The surface this binder covers is mostly helical, a patch where valine and alanine side chains lie among arginines, a lysine and an asparagine. It belongs to a GntR family transcriptional regulator from Propionibacteriales.

The target sequence: MPSAAREPGDGPDHAERPDGAPRRTAPQDASGRGGRPTGPLVHIDAASPTPVFEQIIEQLRRGAVQGSLPAGTRLPAVRALAGELGVAVNTVAKAYRQLEAEGTVVTGGRNGTTIAGLADAEPTRVAEAARTLIARARDAGLSRDQALGLVARLW

The starting design, a 91-residue minibinder: SSEEILARGGASFDQIMYLAARDAMKEVGIDPNKDGILYDAWQLDPTGKDKELEELLIKKYGKKMAKKYKKALNKKMDKYIKIAEEAAARQ

Backbone model:
Amino acid sequence: MPSAAREPGDGPDHAERPDGAPRRTAPQDASGRGGRPTGPLVHIDAASPTPVFEQIIEQLRRGAVQGSLPAGTRLPAVRALAGELGVAVNTVAKAYRQLEAEGTVVTGGRNGTTIAGLADAEPTRVAEAARTLIARARDAGLSRDQALGLVARLW
Amino acid sequence: SSEEILARGGASFDQIMYLAARDAMKEVGIDPNKDGILYDAWQLDPTGKDKELEELLIKKYGKKMAKKYKKALNKKMDKYIKIAEEAAARQ
């Protein structure tokens, strides 16, 4: 059993840390219902062992899945959300990149970053599958050319 | 030019982070085209296992270079996020 270069099991402190973001109270303006949220988009729990960027990911993903953030909902710009939460820009960018990679959000359009609809998610889901293929190919010791050859043969 | 690409608008976070990693490597003297280092950095930092990338760079280039790269990367990310968001707002 090789001890690959991986060092899993690092504590939750291995990521960027804490940006000093204080815990915000639950949405004070509990107006709006039916998938139109009006309170704070994300609540950082500084006491949680979960890293801040994962808290952002989990809450936005949940909102998208449960419908409180409907498809097409515009998310704040990265710098704006980072300022609101008191966290580093890279913390929010990391979270948004993960949401983009899994198909929860779409970027690059004139509306900035928005919650993905079904039609928006298909190219991103293909990209996610490709990343999985790459990871598994690397774990199996395949070179880049070997992995590309496999895809070409199965096509 | 990364800034020109980003100013056109439409960049994904993958593209932003790719350009930032590549340009940060160039800035500190790491050849981004060697040994798959850019692909590894793009996949691991800032979205992946920060310690894994840091350890990789320390092993290949030393602790001082790894620190320089991280500082350069953070600066590029701040700048490139700003450019990309301003481009999106103009659309």

Every structure and outcome here was predicted by computer, and none was measured.

The first mutant was K82E, at a lysine in the binder's fifth helix that rested against target R79. Predicted binding stayed about level. Glutamate leaned on the same arginine without forming a salt bridge, and the starting sequence remained the working design.

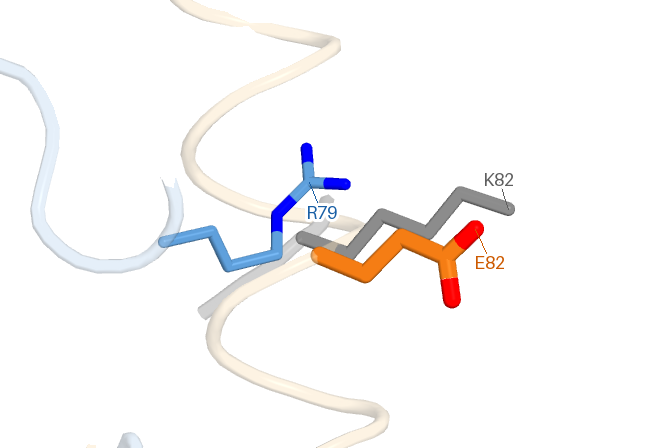
K82E beside target R79, with the old side chain gray, the new one orange and the target blue. Here and below, any dashes link polar atoms that lie close in one sampled model; the text counts only contacts that most of the models share.

F13W/M17L altered helix 2, where F13 lay against target V78, Y96, R97, E100 and T107, and M17 against R97. Again the prediction hardly moved, and neither change was kept. The binder shifted, retaining those contacts while tryptophan added a hydrogen bond to target T113, with no evident net benefit.

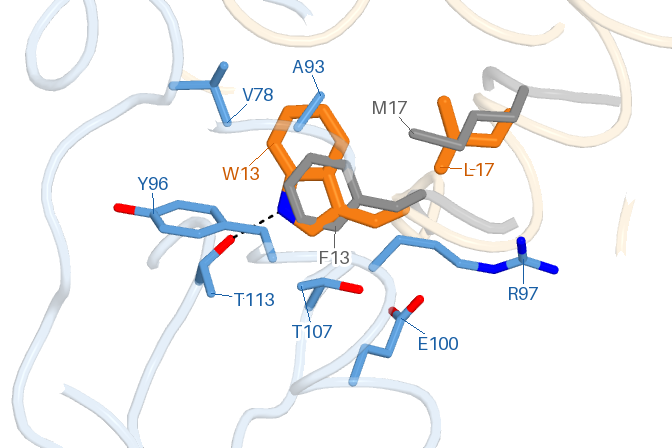
F13W/M17L among target V78, Y96, R97, E100, T107 and T113.

Next came M17F alone, at that methionine beside target R97. It came out ahead in the prediction and became the working design. Phenylalanine met the same arginine, perhaps offering it a broader, more rigid surface than a nonaromatic side chain could.

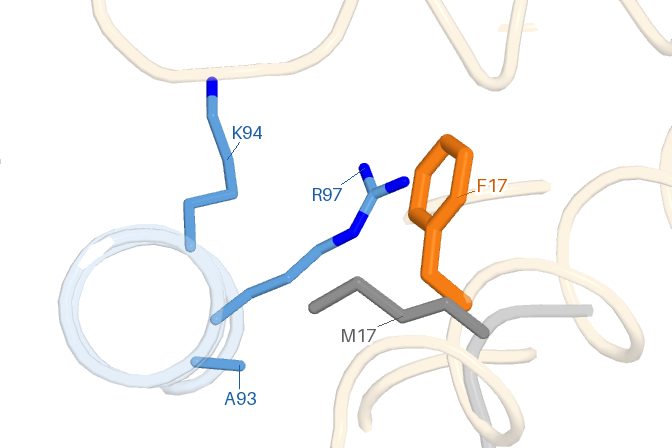
M17F with target A93, K94 and R97.

D50I replaced a helix 4 aspartate that formed a salt bridge with target K94. Predicted affinity decreased. Isoleucine found no lasting partner, the binder moved, and its W42 lost a backbone hydrogen bond to target R97. The charge pair probably helped hold this region in place.

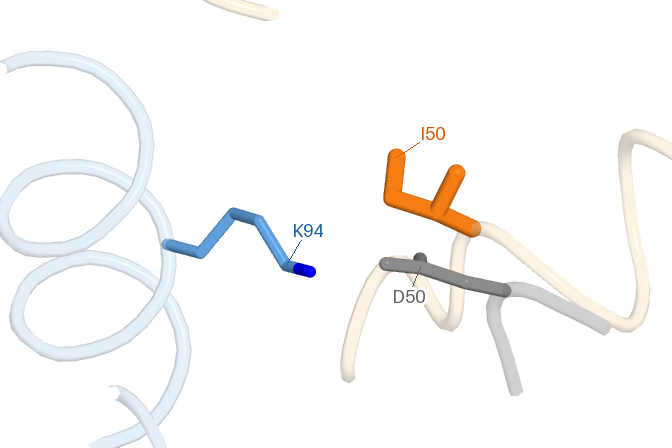
D50I near target K94, with the old binder laid onto the new pose.

In D14N/I81L, the original helix 2 aspartate had a salt bridge to target R97 and a backbone hydrogen bond to E100, while the helix 5 isoleucine touched target V78, V89 and A93. The predicted effect was negative. Asparagine made only a hydrogen bond to R97, and leucine reached only V78. Either loss could have been responsible.

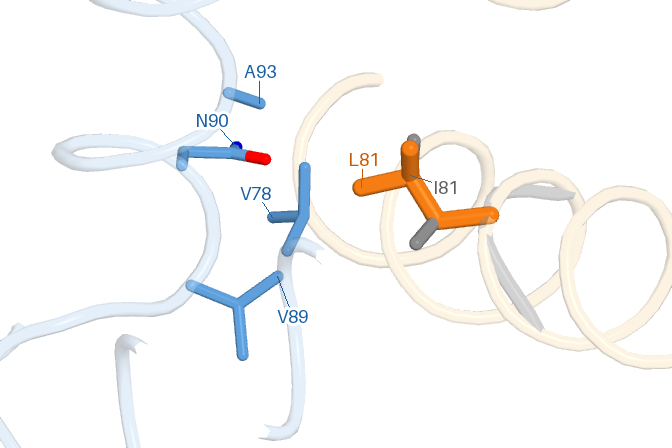
I81L with target V78, V89, N90 and A93, the old binder overlaid on the new pose.

F17D/Q43V exchanged the ring lying on target R97 and a helix 3 glutamine with no regular target contact. This was a poorer predicted binder, and it could not be placed reliably. Trading aromatic packing for a small charged group was a plausible cause, though the changes were not separated.

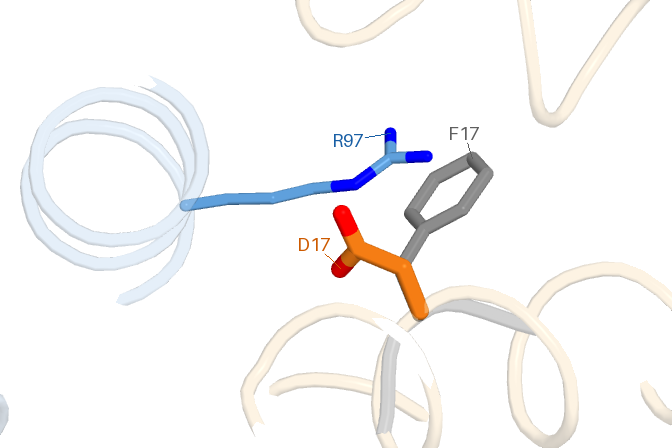
F17D beside target R97, with the mutant laid onto the earlier pose.

Then came S2A/P46K/L73Y/I81M. The binder's S2, in helix 1, and L73, in helix 5, had no persistent contacts. Its P46, in helix 3, grazed target R97 and Q98, and its I81 sat on target V78, V89 and A93. The result was a predicted gain, and all four changes entered the working design.

In a shifted pose, K46 lay along target R97 and made a backbone hydrogen bond to it, Y73 met target N90, and M81 covered target V78, R79 and V89. Binder D45 gained a hydrogen bond to N90, while F13 and D14 let go of target E100. Fuller packing around N90 and R97 may have helped, but no single change could be credited.

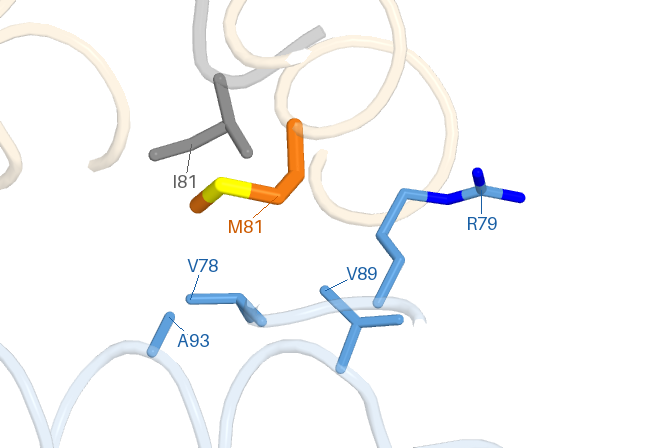
I81M among target V78, R79, V89 and A93.

D45R reversed the charge of the helix 3 aspartate that hydrogen-bonded to target N90 and paired with K94. The predicted loss was large, and no dependable pose emerged. A long, positive side chain probably fitted badly beside that lysine.

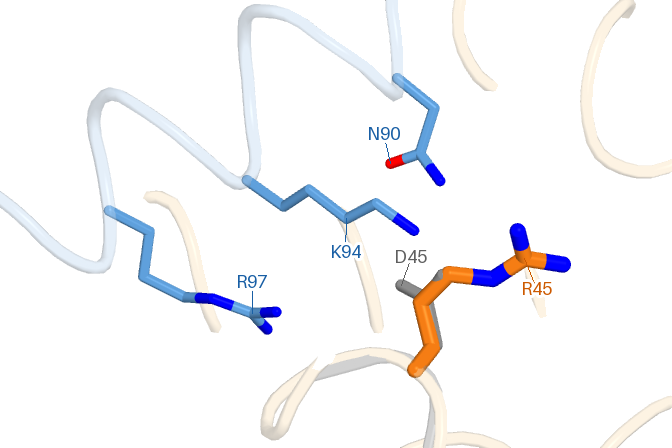
D45R near target N90, K94 and R97, with the mutant placed on the earlier pose.

D45N/K70Q changed the same aspartate, along with a binder lysine that had no stable hold on the target. Predicted affinity increased greatly, and this became the working design. The binder resettled, with N45 keeping the hydrogen bond to target N90 and packing against K94 in place of the salt bridge, while binder E85 lost its packing on target V78. A compact neutral amide may suit this spot, but the contacts did not explain so large a gain, and K70Q may have contributed.

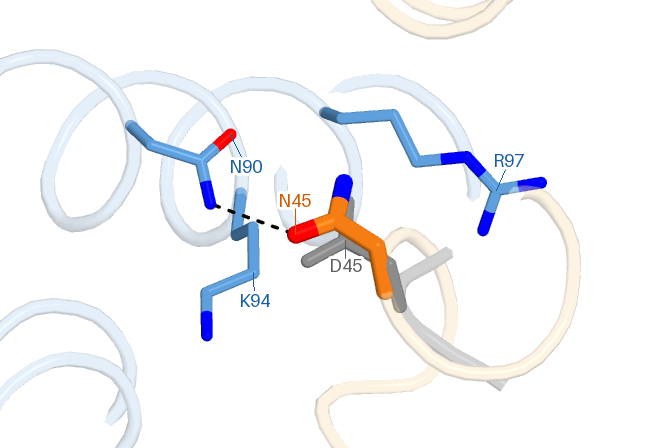
D45N with target N90, K94 and R97.

F17P/E85L involved two helices. By now F17 rested on target A93, K94 and R97, while E85, in helix 5, touched target A77 and R79 and hydrogen-bonded to the backbone of V78 and R79. The mutant fell far behind in the prediction, with no trustworthy placement. Proline tends to disrupt helices, and a leucine side chain cannot accept hydrogen bonds, so both were suspects.

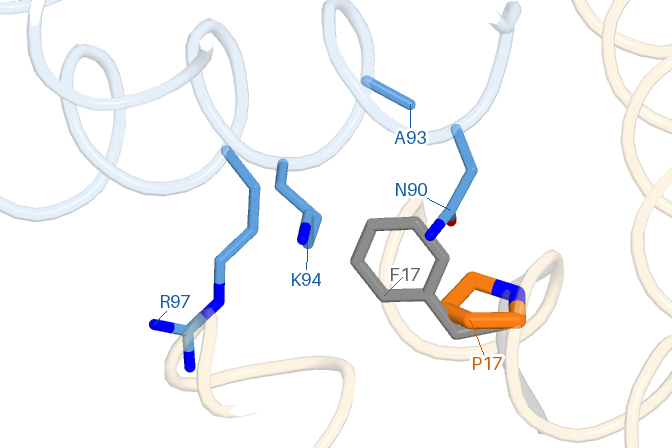
F17P near target N90, A93, K94 and R97, with the mutant set on the earlier pose.

D14N/N45Y/K46G/D78N followed. Binder D14 and K46 both met target R97, N45 engaged target N90 and K94, and D78, in helix 5, formed a salt bridge with target R79 and touched V89. The predicted effect was strongly negative. As the binder shifted, both aspartates' salt bridges vanished, glycine only brushed R97, and Y45 kept K94 but, like binder Y73, lost N90. New contacts from F13 to target E100 and from N74 to target N90 apparently could not compensate.

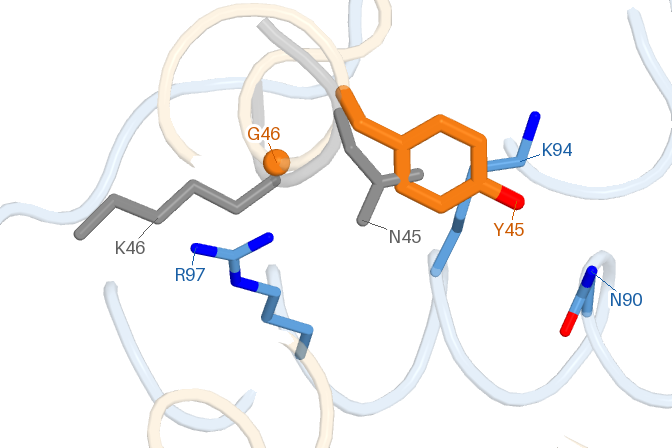
N45Y/K46G with target N90, K94 and R97, the old binder superimposed on the new pose.

K46S/Q91Y replaced the lysine lying against target R97, despite their like charges, and the binder's terminal glutamine, which had no steady partner. It was a poorer predicted binder. Serine scarcely reached R97 and tyrosine only skimmed target R110, although the altered pose gave binder E85 packing on target V78 and a salt bridge to R79. Lysine's long chain may have been worth more than its charge cost.

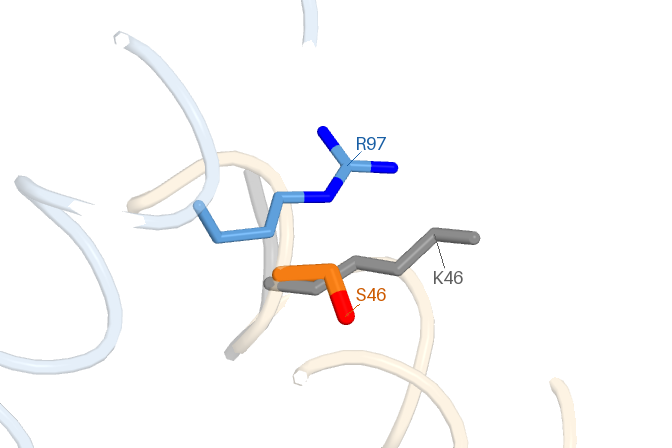
K46S beside target R97.

N45Q added one carbon to the amide that hydrogen-bonded to target N90 and rested on K94. Predicted affinity decreased sharply. Glutamine made only glancing contact with K94, the binder moved, and its Y73 also lost N90. Since the chemical group was unchanged, length seemed to be what mattered.

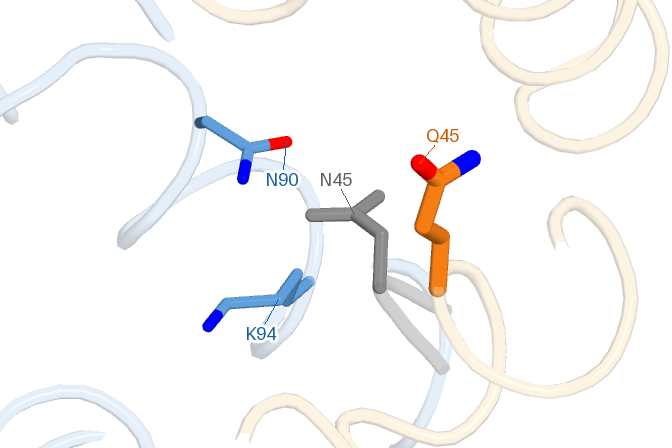
N45Q with target N90 and K94.

E85H exchanged the glutamate that held the backbone of target V78 and R79. A large predicted loss followed. In the new pose histidine merely grazed target A77, and the hydrogen bonds were gone. A carboxylate is well suited to neighboring backbone NH groups, an arrangement the ring presumably could not reproduce.

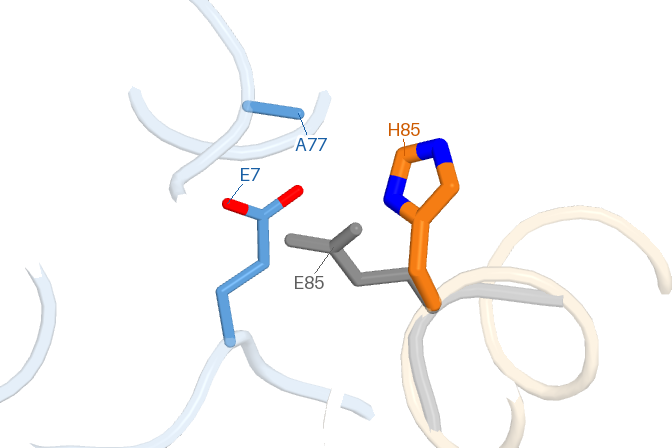
E85H with target E7 and A77, the old binder laid onto the new pose.

Q43L/K46F altered helix 3 at the glutamine without lasting contacts and the lysine on target R97. The pair came out behind in the prediction. Leucine found no partner, phenylalanine still lay on R97, and a shift let binder E85 pack against target V78 and pair with R79. These contacts offered no clear explanation.

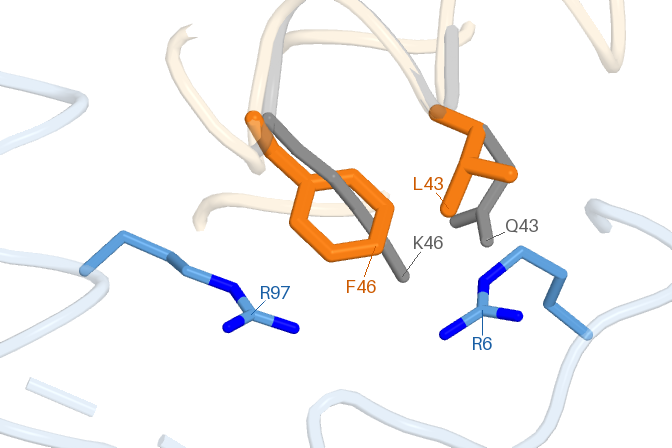
Q43L/K46F with target R6 and R97, the old binder overlaid on the new pose.

D78N, on its own, neutralized the aspartate that paired with target R79 and touched V89. The predicted effect was negative. Asparagine hardly reached either residue, and although binder E85 picked up a salt bridge to R79 as the pose moved, the charge seemed more useful at binder position 78.

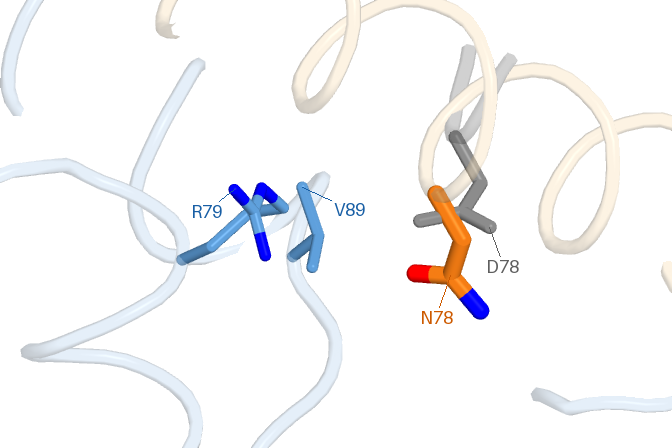
D78N beside target R79 and V89.

The best design overall therefore carried S2A/M17F/D45N/P46K/K70Q/L73Y/I81M. It was a far better predicted binder than the start, with a confidently modelled interface.

Its sequence: SAEEILARGGASFDQIFYLAARDAMKEVGIDPNKDGILYDAWQLNKTGKDKELEELLIKKYGKKMAKKYQKAYNKKMDKYMKIAEEAAARQ

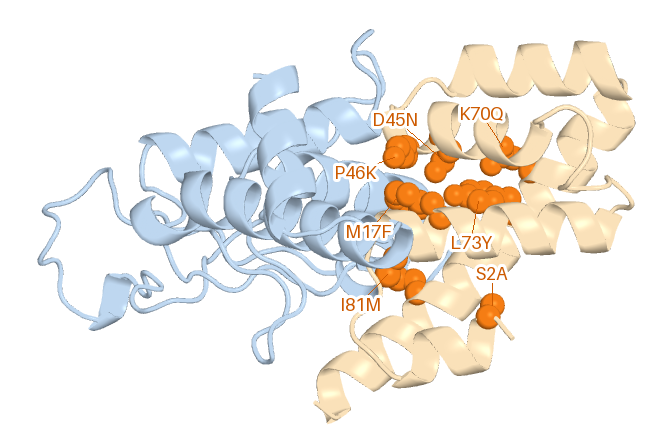
The final complex, with the target pale blue, the binder pale orange and the changed side chains as orange spheres.

So what did this target want from a binder? The predictions favored aromatic rings at binder positions 13 and 17, against the target helix bearing A93 and R97. They favored aspartates at 50 and 78, and possibly 14, facing target K94, R79 and R97 respectively, and a glutamate at 85 to grip the target backbone at V78 and R79. Around target N90, the best arrangement had a short amide at binder position 45 and tyrosine at 73. Lysine at 46 and methionine at 81 supplied long side chains for packing, though they, like the tyrosine, were never tested alone.

The predictions went against larger side chains at 45, against giving up the acids at 50, 78 or 85, and against the combinations that put proline or aspartate at 17. Charge alone was an incomplete guide to this positive surface, since the favored design also set a neutral amide against target K94 and a lysine against target R97.